Student: Which surface does this minibinder cover on its target, a DUF4893 domain-containing protein from Sphingomonadales?

Target: MKWKLAIAGAAMVATMPLAAKSVPPQDRCGDAEGADQFRMALAMATANRDADLLRPLVDPQVHLDFGGGTGWDLLRERLDDPDYDLWTELEKVQRLGCGIFSEDRGGEMYMPFYWAVDPGTDDPFATFFVVGSDVPMHAARDASSKLVTKLDWDVVTLIDELSEDQPTLAKVRTASGREGFVAWDRLRSQVDYRMIVGRRDGGWRIVTFIAGD

Starting binder: MRLRPRKFRRGDYIFRIELEGGFIVIRIRRTSDGSERVFRFPAEFFTKRSLRRFLALFLEFAQNRFNIRL

Tutor: A helical patch that includes the target's D36, M40, M44, A47 and R95, plus nearby loops. All structures and binding outcomes here are computed, not measured. Each round alters the template, the best binder so far. Substituted residues are the binder's, and the partners they touch are the target's.

Student: What do L57Y, E60H, R65V and R69W do?

Tutor: Helix residue L57 touches A43, T46, E91 and R95, E60 touches R95, and R65 salt-bridges D36; loop residue R69 has no steady partner. Predicted binding is far weaker, with no reliable pose. Crowding at 57 or losing the bridge might be responsible.

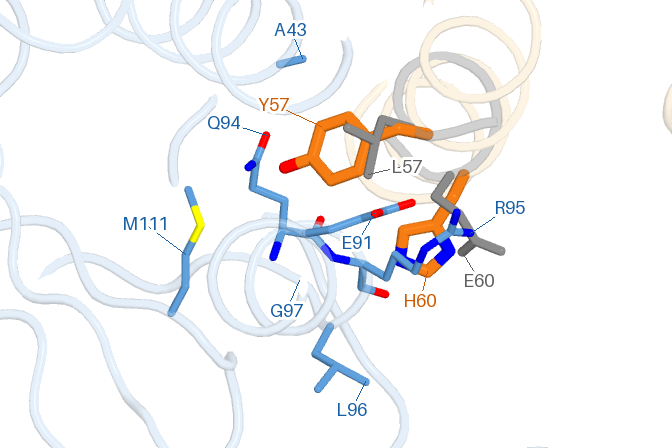
L57Y and E60H overlaid on the template's pose near A43, E91 and R95, with old side chains gray, new ones orange and target residues blue. Each close-up shows one of several predicted models, with close polar atoms joined by dashes; a bond that most other predictions lack is treated as absent in the text.

Student: And R53N with F58Y?

Tutor: In the helix, R53 hydrogen-bonds to A47's backbone and lies against R49, while F58 touches M40. The pair is predicted to diminish binding sharply. N53 keeps only a contact with A47, perhaps being too short for the bond. Y58 still meets M40.

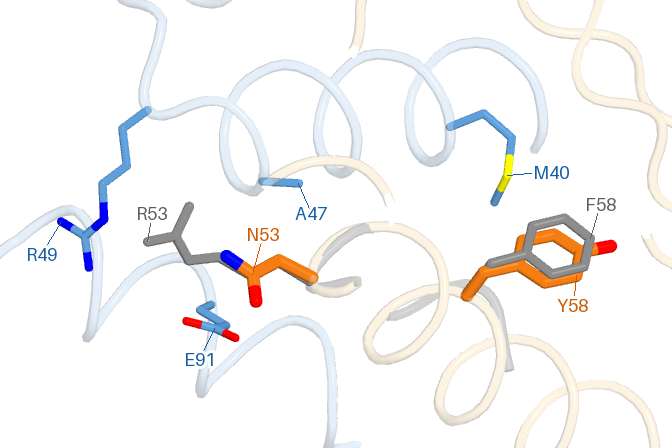
R53N and F58Y with target M40, A47 and R49.

Student: What about F45V and L70Q?

Tutor: Loop residue F45 rests on M44 and L53, with a backbone bond to N48; L70 has no steady partner. Predicted binding is stronger, and this becomes the template. V45 only grazes M44 and N48, and Q70 stays free, so contacts don't explain the gain.

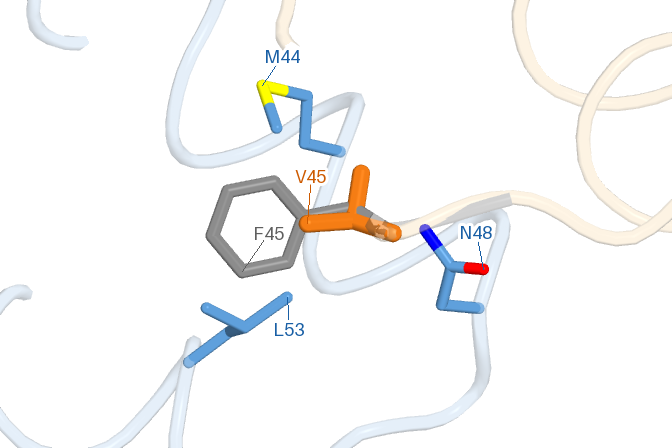
F45V with target M44, N48 and L53.

Student: How do F41W and P42Y fare?

Tutor: Both sit in a strand, F41 against M40 and M44, P42 against M44. Predicted binding is much weaker. W41 keeps only M44 and Y42 loses contact, which suggests poorer coverage of the methionines.

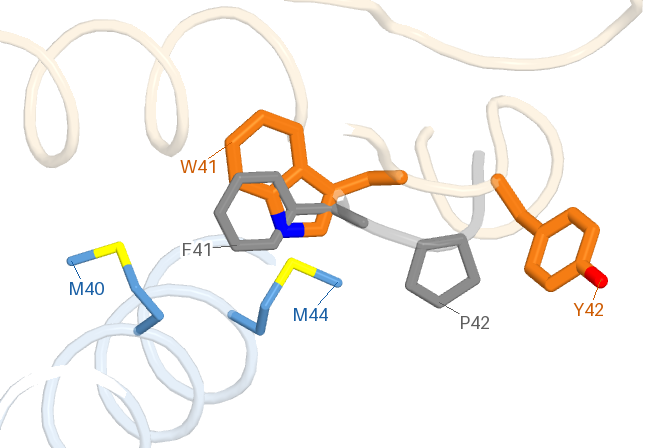
F41W and P42Y with target M40 and M44.

Student: Suppose we make R37Y, F46N, F61N and R69V?

Tutor: Strand residue R37 salt-bridges D36, loop residue F46 touches M44, helix residue F61 covers D36, R39 and M40, and R69 now bonds to P25's backbone. The set is predicted to diminish binding greatly. Y37 and V69 lose their partners, N46 keeps M44, and N61 merely brushes the surface. The binder's F58 also leaves M40, so lost hydrophobic burial probably contributes.

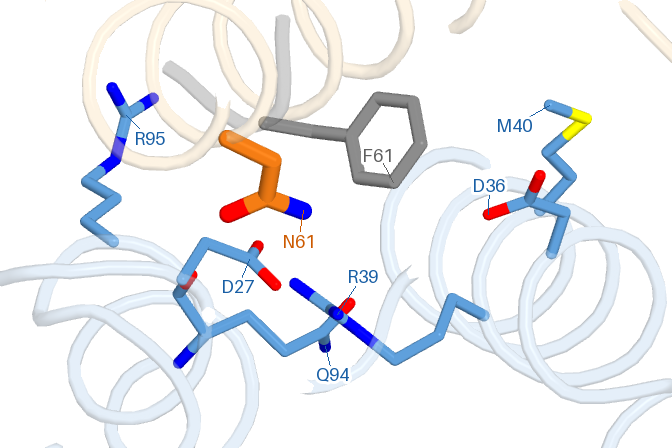
F61N with target D36, R39 and M40.

Student: What happens with F41M and F46H?

Tutor: These phenylalanines cover M40 and M44 between them. Predicted binding falls steeply. M41 keeps only M40, and H46 trades M44 for a backbone bond to N48. That bond seemingly cannot replace nonpolar contact with M44.

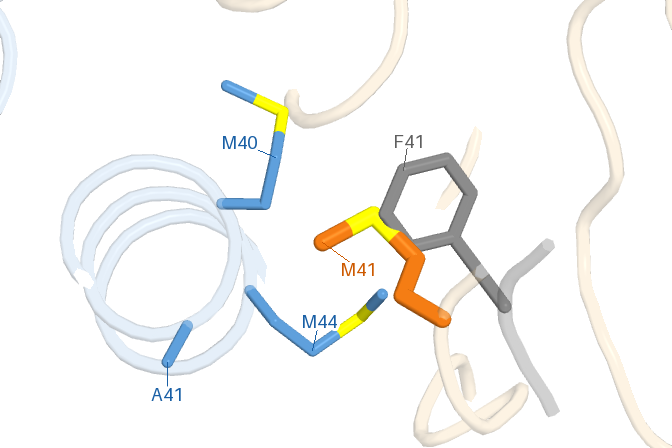
F41M with target M40 and M44.

Student: And F39Y with L57I?

Tutor: Strand residue F39 grazes M40, while L57 sits among A43, T46, E91, Q94 and R95. This pair is predicted to boost binding and is carried forward. Y39 has no steady partner, and I57 keeps all but R95. The binder's N64 gains P25, Q26 and a backbone bond with D27, so the helix may seat better, though neither substitution is tested alone.

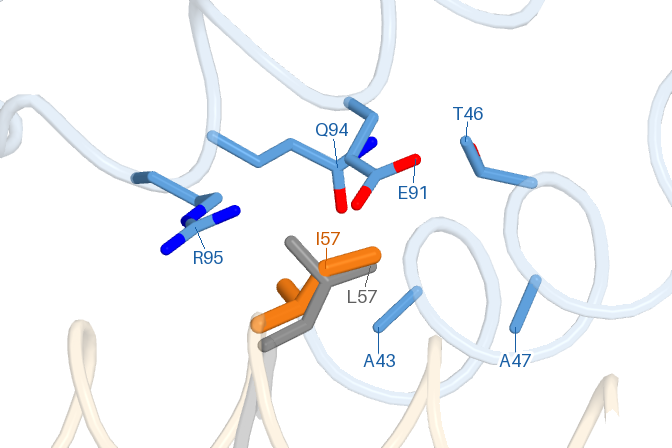
L57I with target A43, T46, E91 and Q94.

Student: What of R53E, F54Y, F58Y and R69K?

Tutor: R53 bonds to A47, helix residue F54 touches A43 and M44, F58 touches M40, and R69 here salt-bridges D152. Predicted binding is far weaker, and no dependable pose emerges. Hydroxyls may suit that nonpolar patch poorly, but the cause cannot be isolated.

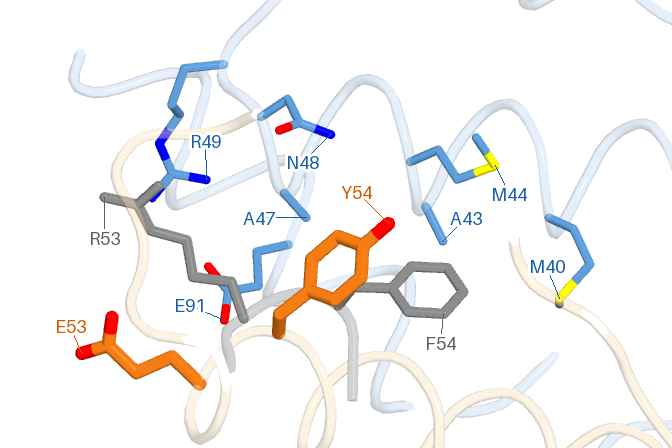
F54Y and R53E overlaid on the template's pose near A43, M44, A47 and R49.

Student: How about F41W, V45M, I57L and E60M?

Tutor: F41 touches M40, V45 meets M44 and N48, I57 occupies its site by A43, and E60 touches R95. Predicted binding is weaker. Those contacts survive and W41 adds M44, while the binder's N64 stops resting against D27. The contacts offer little explanation.

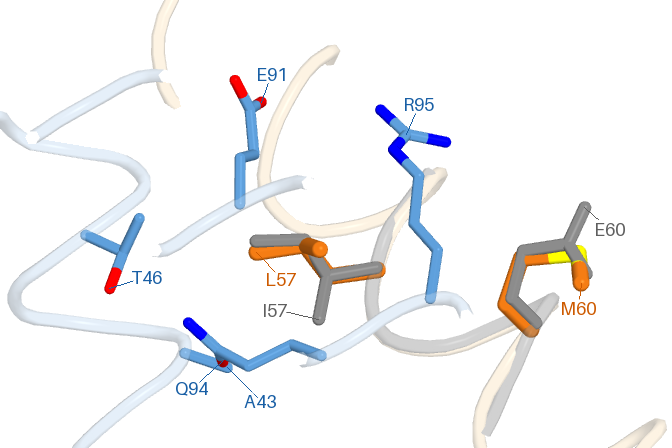
I57L and E60M with target A43, T46, E91 and R95.

Student: What do G21D, E60D, Q63Y and N67G bring?

Tutor: E60 touches R95, loop residue N67 grazes Q26, and G21 in a loop and Q63 in the helix lack steady partners. Predicted binding is stronger, giving a new template. D60 forms a salt bridge with R95, while the other three make no steady contact. The shorter acid plausibly places its charge better, although it cannot take sole credit.

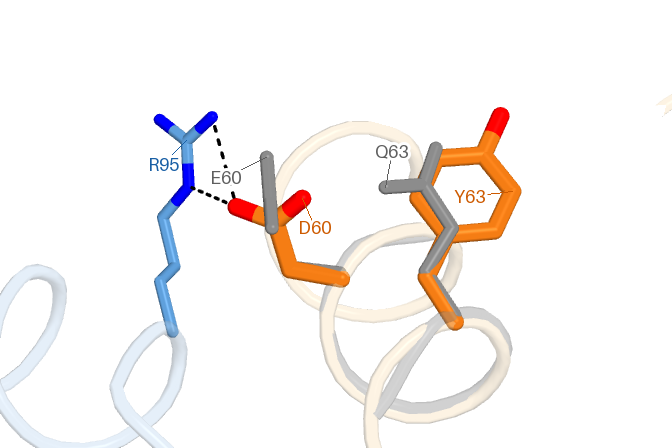
E60D and Q63Y with target R95.

Student: And V45I with Q70R?

Tutor: V45 has a backbone bond to N48, and Q70, at the chain's end, brushes S133. Predicted binding is essentially unchanged, so the template stays. I45 swaps its bond for contact with M44; R70 gains a backbone bond to S133 and touches W153. These changes may offset each other or matter little.

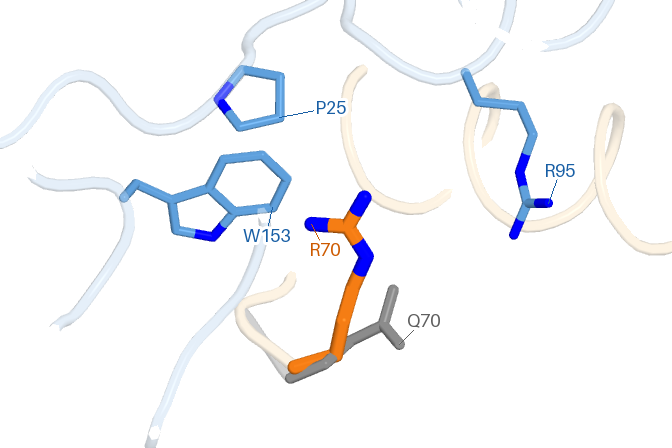
Q70R with target P25, R95 and W153.

Student: What follows from F41Y, F46I, R53E and F61Y?

Tutor: F41 touches M40, F46 touches M44, R53 bonds to A47, and F61 covers D36, R39 and M40. Together they are predicted to diminish binding heavily. Y41 adds contacts and I46 keeps M44, but E53 loses the backbone bond, and Y61 leaves M40 while hydrogen-bonding to D36. Glutamate cannot donate arginine's bond, which may outweigh removing a like charge beside R49.

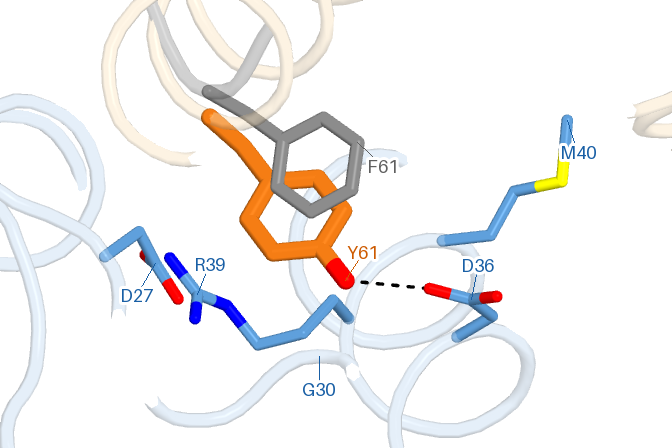
F61Y with target D27, D36, R39 and M40.

Student: Then A56R and D60Y?

Tutor: Helix residue A56 grazes R95, which D60 salt-bridges. Predicted binding is weaker. Both new side chains lie against R95, but the bridge is gone and the binder's I57 loses its contact there. R95 likely prefers an opposite charge to added bulk.

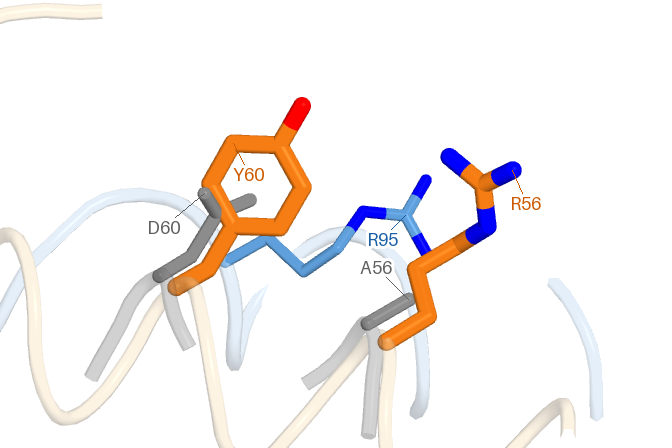
D60Y and A56R with target R95.

Student: How do F46N, R53Q, F58A and Q70R turn out?

Tutor: F46 and F58 cover M44 and M40, R53 bonds to A47, and Q70 brushes S133. Predicted binding is much weaker. N46 and A58 leave the methionines, and Q53 bonds to E91 instead of A47. R70 adds bonds to R95 and S133, but these apparently cannot make up for the losses.

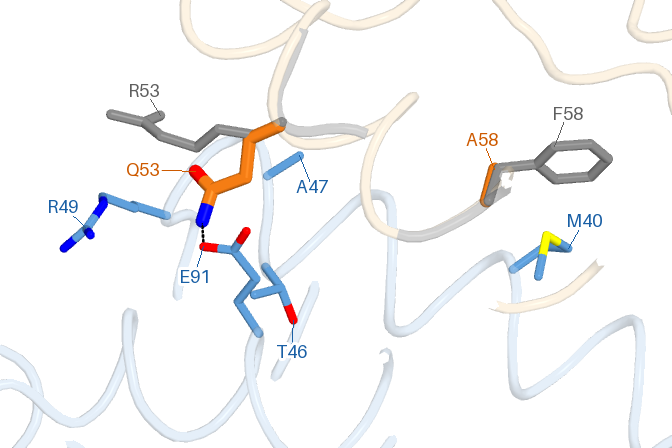
R53Q and F58A with target M40, A47 and E91.

Student: What about S50L, D60E, R65Y and R69H?

Tutor: In the helix, S50 hydrogen-bonds to N48, D60 pairs with R95, and R65 salt-bridges D27 and D36; R69 touches P24. The combination is predicted to diminish binding severely, leaving no trustworthy pose. Leucine lacks serine's hydroxyl and tyrosine lacks arginine's charge, so lost polar anchors are a plausible cause.

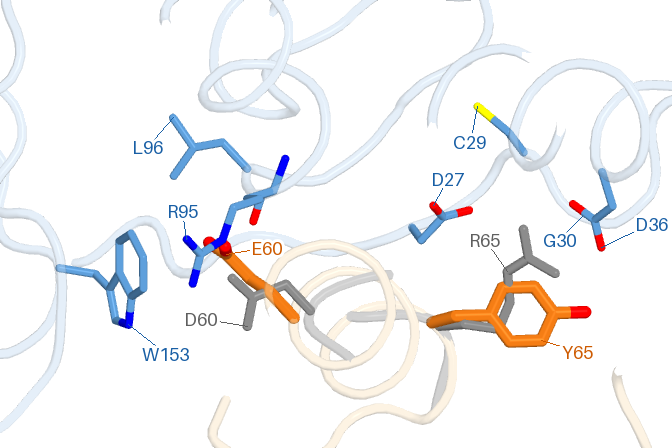
R65Y and D60E overlaid on the template's pose near D27, D36 and R95.

Student: Which design is best overall?

Tutor: The template from round ten, carrying G21D, F39Y, F45V, L57I, E60D, Q63Y, N67G and L70Q. Its predicted binding is far stronger than the starting binder's, with a confidently modelled interface.

Final binder: MRLRPRKFRRGDYIFRIELEDGFIVIRIRRTSDGSERVYRFPAEVFTKRSLRRFLAIFLDFAYNRFGIRQ

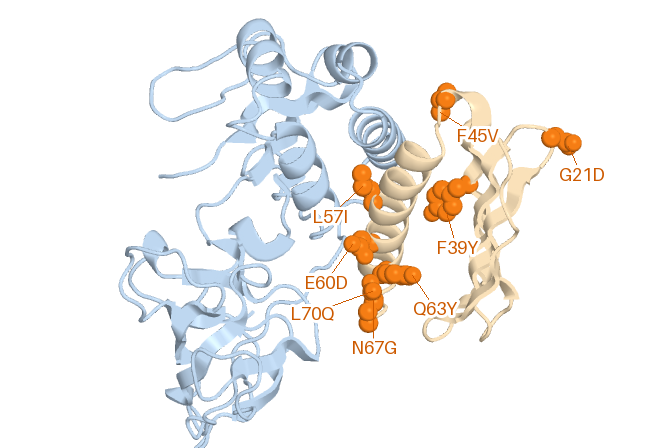
The final complex, with the target pale blue, the binder pale orange and side chains that differ from the start as orange spheres.

Student: So what does this target want from a binder?

Tutor: The predictions favor a hydrophobic center: binder phenylalanines at 41, 46, 54, 58 and 61 over the target's M40, A43 and M44, with isoleucine at 57 beside A43 and T46. Around it they favor polar partners: binder S50 for N48, R53 for A47's backbone, D60 for R95, N64 against the loop at D27, and R65 for D27 and D36. Valine or isoleucine suits 45.

They disfavor shrinking those phenylalanines or making them polar, tryptophan at 41, replacing R53 or R65, and removing the acid at 60. Extra contacts at the binder's tail bring no evident gain. Since substitutions always come in groups, each single-position preference remains an inference.